# Editing a minibinder against a DUF192 domain-containing protein

The starting design is a 91-residue helical minibinder whose N-terminal tail lies against a DUF192 domain-containing protein from Pseudomonadota. All structures and binding effects here are computed, and none is measured.

Target sequence: MSLLFLAGPSQASEEVVRLPVEQVIVTTDRGDIAFATEIATTDETRSRGLMFRRSMGEREAMLFHWPSPRLVSMWMRNTYLSLDMLFVAADGLVVHVQANTVPQSLDVLSAGREVTAVMELVAGTAAKLGIRPGSRLKHRFFNGS

Starting design: QEMPDELVKLLEDLKKVGLPEEKYKKLMEKALKIIHELVSNGIDDVDEAMEKLDEKMEDFIIKNPKARKILRKIYRILVEMRLKEKAEQEQ

Predicted starting complex, target first:
């Protein structure tokens, strides 16, 4: 066994690398809520997502974005945190909320319609803050509607 | 996290194999959970994995050959994904 297994947390390949963070605002009937949001826009970053994360703050999130509307399928493979998944149309409209996802599940999670984004929050956040279908994301990916 | 399109298709096929009963849905969910655990524990051999799956599910999967065929395909893909992910981390 090489000494690499005994190396401390300074080994770059063993550290969680956060993705670029941008503000995403969710507009609800109770007002606007700001999230510090990691942005996943490549096949690799969307595939990894929040896998292996052990904690996430109540105002932190990850936004998955695709360049064109499509049927998106999500899962909880290697994902320890229970999440709320917001499925979001091209104009920023939340069209479906999959609340309280089951950690480690391989079940297919989808909106049943085309979307351009999924926003993942700590489970329970959507209910607590009144985020529902009809809420709207504001961010540079969504053109104004 | 985003699921590969190939797996989406296989998981949809898996749902169609069983009857539309809540019991069958729960058994398939259990099978997928066990499969995920087996892959995560480093079991690469599909035959070994299917044997362990049947041990944990009291031979339910062996009695449903269509489901077993699809689960074998899913398992192979999950193993390939894990091996690819490990190889990329070692570069």
């Amino acid at each position: 066994m090489s000494l690499l297994f005994l190396a401390g947390p300074s080994q770059a390949s063993e550290e969680v690398v956060r993705l670029p963070v941008e503000q995403v605002i969710v507009t609800t009937d109770r007002g606007d809520i700001a999230f510090a949001t990691e942005i996943a826009t490549t096949d690799e970053t969307r595939s990894r997502g929040l896998m292996f994360r052990r904690s996430m703050g109540e105002r932190e999130a990850m936004l998955f974005h695709w360049p064109s509307p499509r049927l998106v399928s999500m899962w909880m493979r290697n994902t320890y945190l229970s999440l709320d998944m917001l499925f979001v149309a091209a104009d920023g409209l939340v069209v479906h909320v999959q609340a309280n996802t089951v950690p480690q599940s391989l079940d297919v999670l989808s909106a049943g319609r085309e979307v351009t984004a999924v926003m993942e929050l700590v489970a329970g956040t959507a209910a607590k803050l009144g985020i529902r279908p009809g809420s709207r994301l504001k961010h540079r990916f969504f053109n104004g509607s | 996290q985003e699921m590969p399109d190939e797996l989406v298709k296989l998981l949809e096929d898996l749902k169609k194999v069983g009857l539309p009963e809540e019991k069958y849905k729960k058994l398939m969910e259990k099978a997928l959970k066990i499969i995920h655990e087996l892959v995560s524990n480093g079991i690469d051999d599909v035959d070994e994995a299917m044997e362990k799956l049947d041990e944990k599910m009291e031979d339910f999967i062996i009695k449903n050959p269509k489901a077993r065929k699809i689960l074998r395909k899913i398992y192979r893909i999950l193993v390939e994904m894990r091996l690819k992910e490990k190889a990329e981390q070692e570069q």

The binder's Gln1 hydrogen-bonds to the target's Glu120 and Leu50 backbone, while Glu2 pairs with the target's Arg46. The binder's Met3, Pro4, Leu7, Leu78 and Met81 gather around the target's Trp75. Binder Asp5 and Glu85 form salt bridges with target Arg70 and Arg77, respectively.

Each candidate is made from the best design so far and compared with it, and only improvements are carried forward.

## M3E, D5N and E85D

Does binding go down after these edits?

Result: Yes, it is predicted to fall sharply. Glu3 keeps the backbone hydrogen bond to the target's Ser73 but loses methionine's contact with Val108. Asn5 gives up the salt bridge to target Arg70, while Asp85 still pairs with Arg77. Either loss could matter.

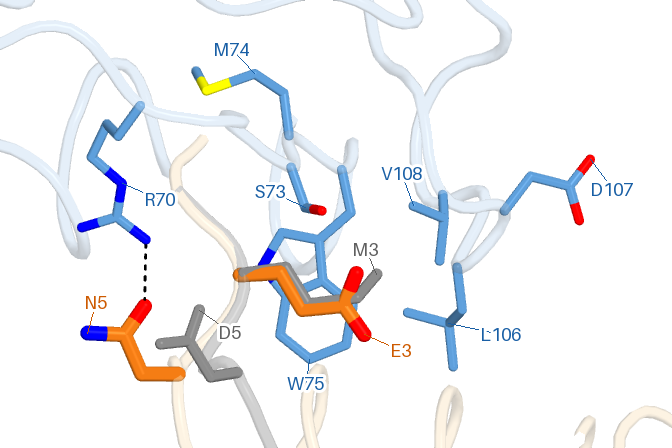
M3E and D5N near target Arg70, Trp75 and Val108, with old side chains gray, new ones orange and target residues blue. Here and below, any dashes link polar atoms that lie close in one sampled model; the text counts only contacts that most of the models share.

## M3L, L78K and R82N

Do these edits bring a gain in affinity?

Result: No, predicted affinity drops steeply. The candidate has no reliable docked position, so its contacts cannot be read. Lys78 replaces a leucine that rested on the target's Trp75, and a charge may suit that hydrophobic spot poorly.

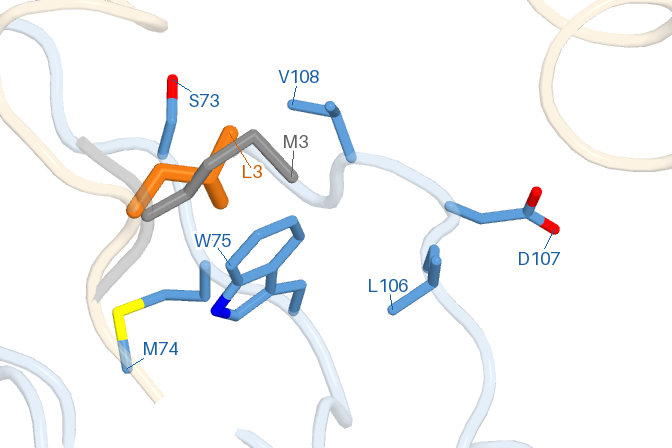
M3L beside target Ser73, Trp75 and Val108.

## Q1I, M3F and H36L

Do these edits improve binding?

Result: No, modelled binding is much worse. Ile1 cannot make glutamine's side-chain hydrogen bonds to the target's Leu50 and Glu120, and Leu36 loses histidine's to Asn78 and Gln104. Phe3 keeps methionine's partners, but binder Leu7, Val8 and Leu11 lose theirs, perhaps displaced by the bulky ring.

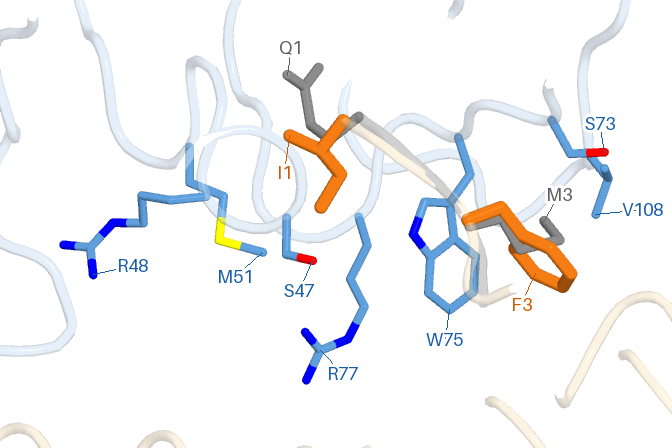
Q1I and M3F among target Arg48, Met51, Trp75 and Val108.

## L32F, H36D and Q89A

Can we make these edits without losing binding?

Result: Yes, binding is expected to improve. Leu32 only grazed the target, whereas Phe32 reaches its Trp75, Arg77 and Leu106. Asp36 and Ala89 make no lasting contact, but binder Lys25 gains a salt bridge to target Asp107. The larger ring plausibly fills a gap, though no candidate tests it alone. All three edits carry forward.

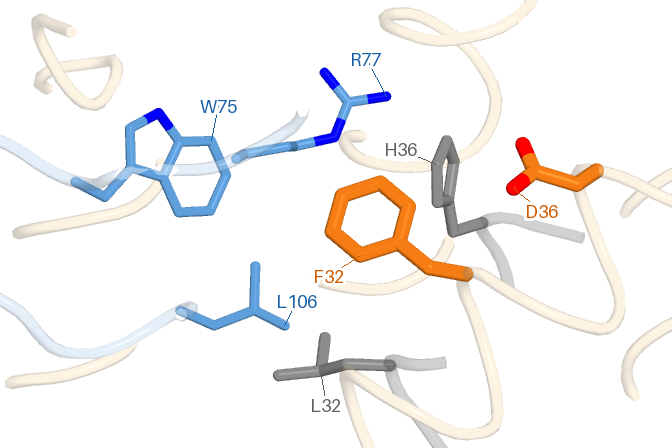
H36D and L32F with target Trp75, Arg77 and Leu106, the old binder laid onto the new pose.

## Q1E, E2S and K25A

Is the effect on affinity positive, negative or null?

Result: Strongly negative, by prediction. Glu1 puts a negative charge beside the target's Glu120, where glutamine was neutral. Ser2 loses the salt bridge to target Arg46, and Ala25 the one to Asp107. Every edit worsens the charge match, which probably explains the drop.

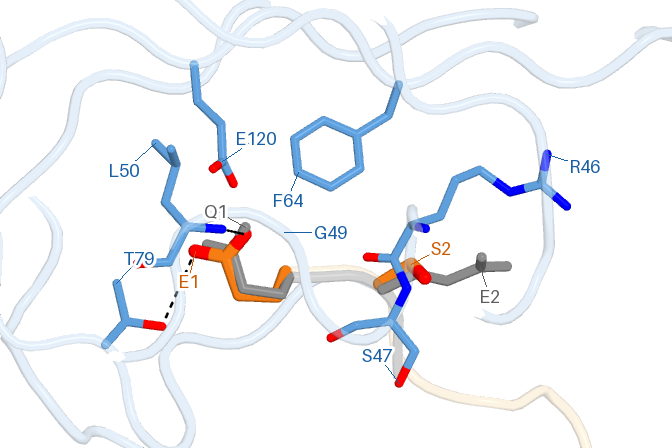
Q1E and E2S near target Arg46, Leu50 and Glu120.

## P4L and L7K

Is binding worse or better with this pair?

Result: Much worse in the model, which finds no dependable placement. Leu7 lay against the target's Trp75, and Pro4 brushed it. Lysine brings charge to that aromatic surface, and removing proline may loosen the tail.

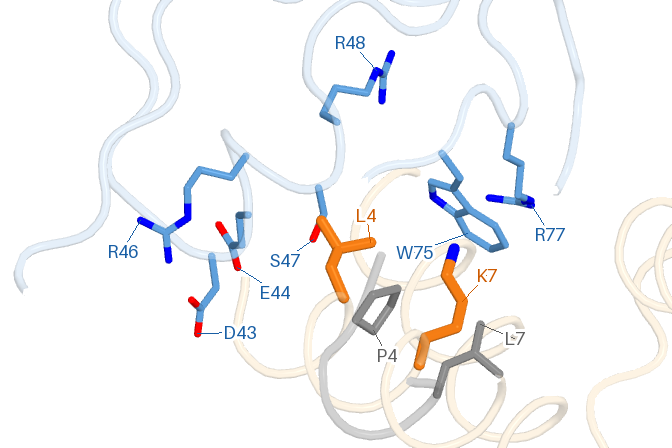
L7K and P4L laid onto the earlier design's pose, near target Arg46, Trp75 and Arg77.

## Q1S, M3E and F32R

Do these edits weaken binding?

Result: Yes, predicted binding declines. The binder shifts, and the short Ser1 hydrogen-bonds to the target's Ser47 and Trp75, leaving Glu120. Glu3 again misses target Val108. Arg32 gains a hydrogen bond to target Gln104 but loses the ring's contacts with Trp75 and Arg77. The new polar contacts apparently do not make up the difference.

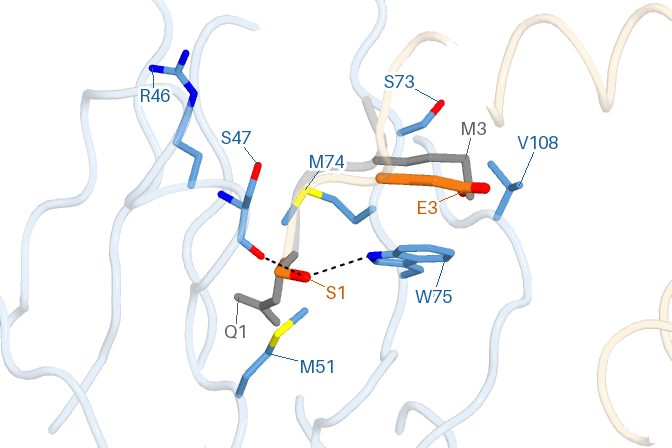
Q1S and M3E near target Ser47, Trp75 and Val108.

## E29Q and S40D

Are these affinity-raising substitutions?

Result: Yes, computed affinity improves. Gln29 touches the target's Leu106 as glutamate did, but removes a negative charge from the neighbourhood of Asp107. Asp40 hydrogen-bonds to target Ser10, where serine had no regular partner. Either could help, and both carry forward.

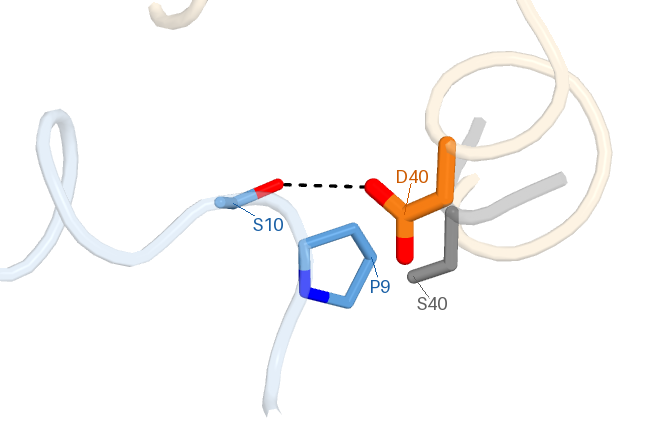
S40D beside target Pro9 and Ser10.

## M3D, M28T and E85D

Does binding improve with these edits?

Result: No, it is predicted to be far weaker, with no trustworthy pose. Met3 lay on the target's Trp75 and Val108, and Met28 on Leu106. Shorter, polar replacements probably cover those surfaces poorly. Asp85 keeps the charge that paired with target Arg77.

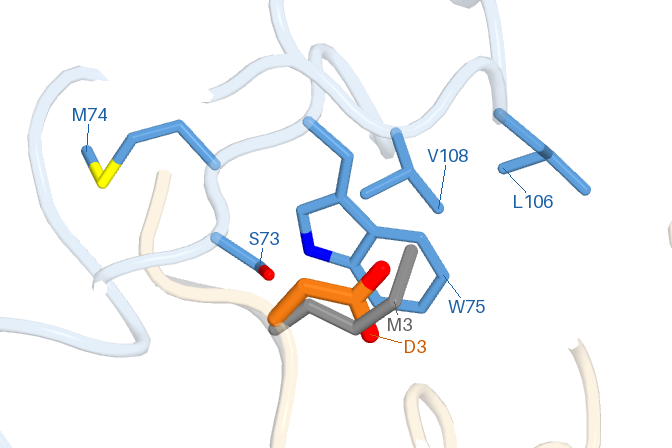
M3D near target Ser73, Trp75 and Val108.

## M3E and E88G

Can we adopt this pair and keep our binding?

Result: No, binding is expected to drop heavily. Gly88 loses contact with the target's Glu44, a like-charged neighbour of the old glutamate, and may weaken its helix. Glu3 once more fails to touch target Val108. That recurring loss suggests a need for hydrophobic reach, although position 3 never changes alone.

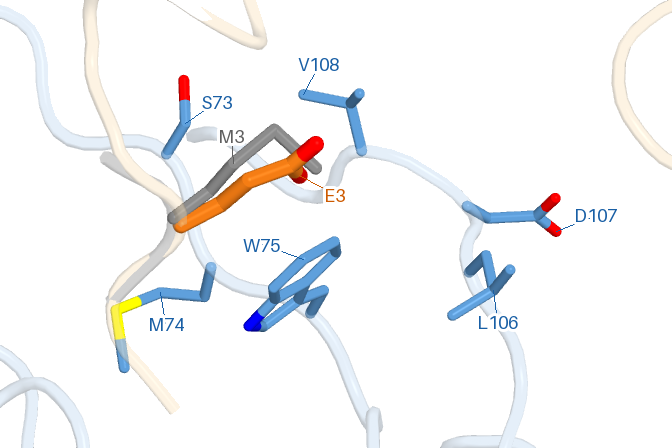
M3E near target Ser73, Trp75 and Val108.

## Q1D and A89H

Is their effect on affinity positive, negative or null?

Result: Negative, in the prediction. Asp1 hydrogen-bonds to the target's Thr79 but loses glutamine's bonds to Leu50 and Glu120. His89 trades alanine's contacts with target Ala12 and Ser13 for a hydrogen bond to Arg48. Short and acidic, aspartate seems a poor substitute near a glutamate.

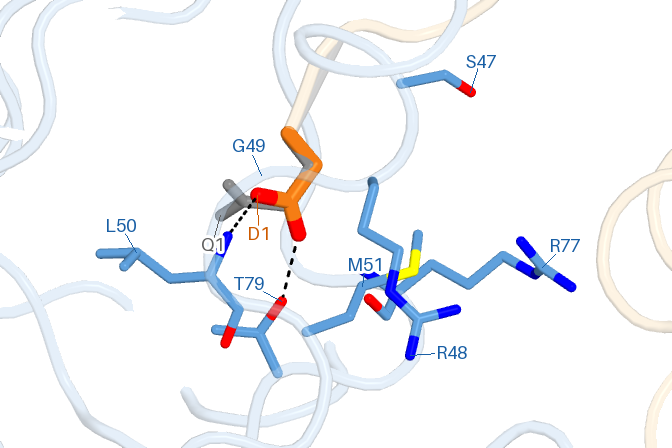
Q1D among target Arg48, Leu50, Met51 and Thr79.

## D5Q and E85L

Is binding worse or better with these edits?

Result: Worse, as modelled. The salt bridges from Asp5 to the target's Arg70 and from Glu85 to Arg77 both disappear. Gln5 only skims target Leu71, and Leu85 settles against Phe52. Binder Glu88 newly pairs with target Arg48, but this seems insufficient compensation.

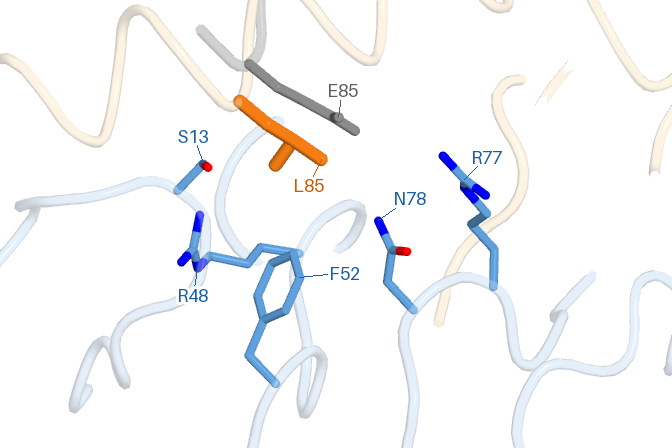
E85L near target Phe52, Arg77 and Asn78.

## E2G and K25N

Does binding fall after this pair?

Result: Yes, predicted binding falls a long way. Gly2 keeps only a backbone hydrogen bond to the target's Arg46, losing salt bridges to Arg46 and Arg70 and a hydrogen bond to Trp66. Neutral Asn25 cannot replace lysine's salt bridge to target Asp107. These positions have now twice lost their charges together, so their shares remain unknown.

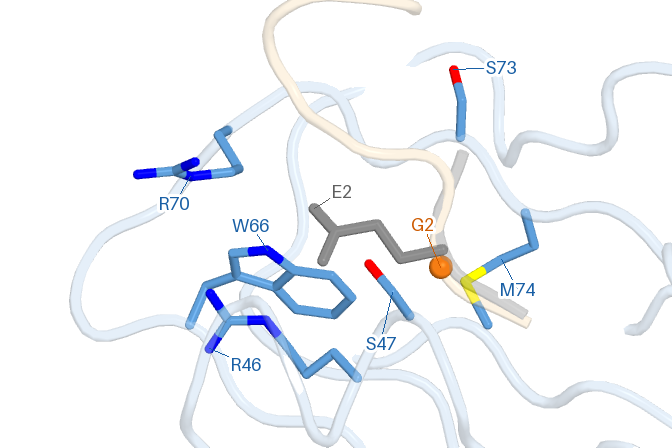
E2G near target Arg46, Trp66 and Arg70.

## D36L, I61K and E80K

Do these substitutions raise affinity?

Result: Yes, predicted affinity rises. None of these positions holds a lasting target contact before or after, so direct contacts do not explain it. Elsewhere, binder Gln29 gains a hydrogen bond to the target's Gln104 backbone, while Phe32 leaves Trp75. The effect may come through the binder's fold or overall charge. All three edits carry forward.

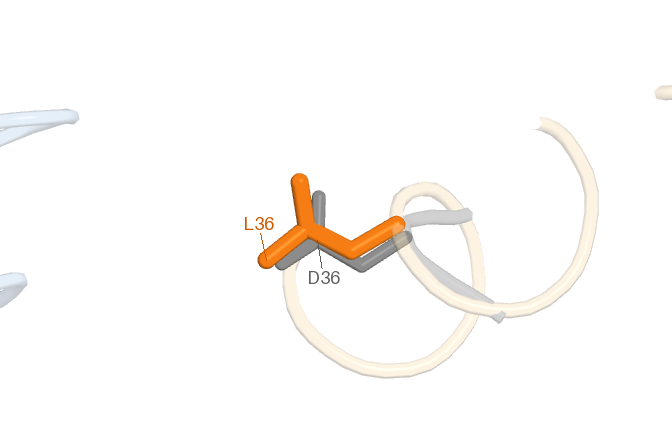
D36L with the old binder laid onto the new pose, and no target residue near enough to draw.

## Q1F and Q91V

Do these edits strengthen binding?

Result: No, computed binding is far poorer, and the binder's placement becomes uncertain. Gln91 had no regular partner, so suspicion falls on Phe1. Its ring cannot supply glutamine's hydrogen bonds to the target's Leu50 and Glu120.

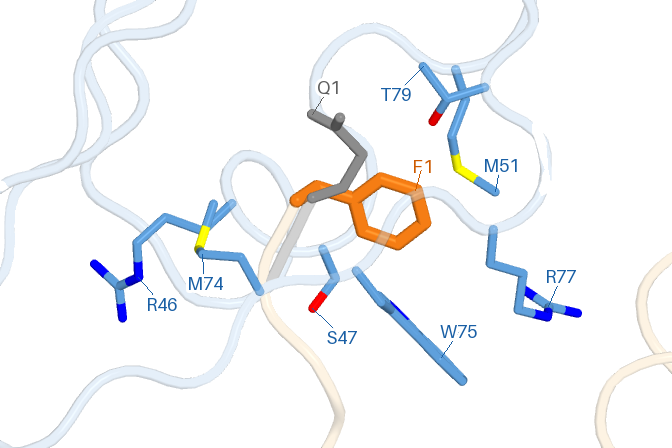
Q1F near target Arg46, Met51 and Trp75.

## K25E and Q29H

Can we make these edits without worrying about binding?

Result: No, a large loss is predicted. Glu25 turns lysine's salt bridge with the target's Asp107 into a meeting of like charges. His29 hydrogen-bonds to that aspartate but gives up glutamine's bonds to the backbone of target Gln104 and Leu106. Repulsion and lost hydrogen bonds may both contribute.

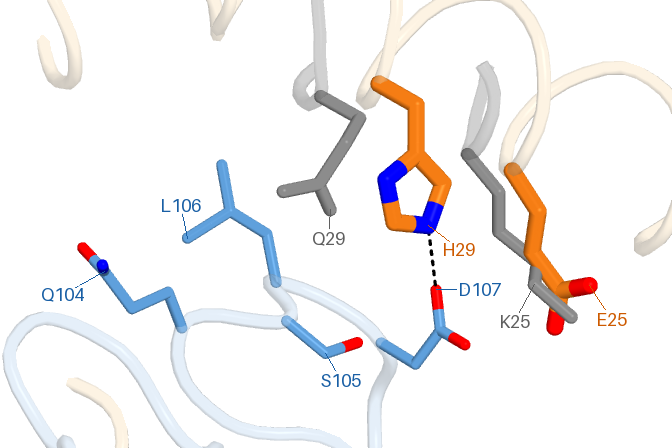
Q29H and K25E beside target Gln104, Ser105, Leu106 and Asp107.

## What this target wants

The best design overall carries E29Q, L32F, H36L, S40D, I61K, E80K and Q89A relative to the start. It is predicted to bind far better, with a confidently modelled interface.

Final design: QEMPDELVKLLEDLKKVGLPEEKYKKLMQKAFKIILELVDNGIDDVDEAMEKLDEKMEDFKIKNPKARKILRKIYRILVKMRLKEKAEAEQ

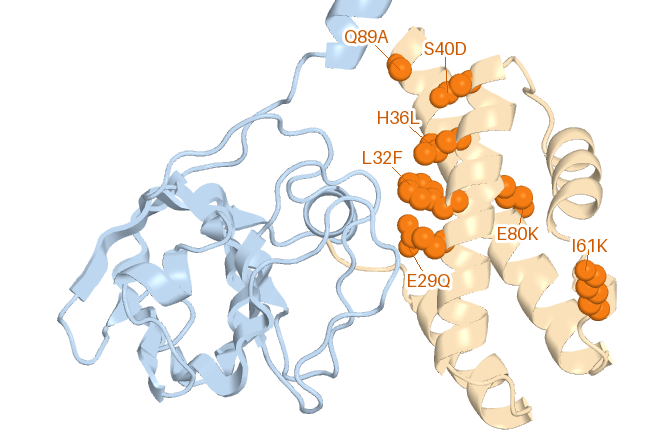
The final complex, with the target pale blue, the binder pale orange and side chains that differ from the start as orange spheres.

Because edits always come in groups, each preference is an inference. The predictions favor keeping the binder's tail intact: Gln1 as a neutral hydrogen-bonding partner for the target's Leu50 and Glu120, Glu2 for Arg46 and Trp66, and a flexible, hydrophobic Met3 across Trp75 and Val108.

They also favor nonpolar binder side chains at positions 4, 7, 78 and 81 around target Trp75, with Met28 and an aromatic Phe32 against target Leu106. At the edges, binder Asp5 and Glu85 supply acids for target Arg70 and Arg77, Lys25 supplies a positive charge for Asp107, and Gln29 offers a neutral amide to the neighbouring backbone.

The predictions argue against replacing Gln1 or Met3, putting charge on the hydrophobic patch, removing those salt bridges, or facing the target's Glu120 or Asp107 with an acid.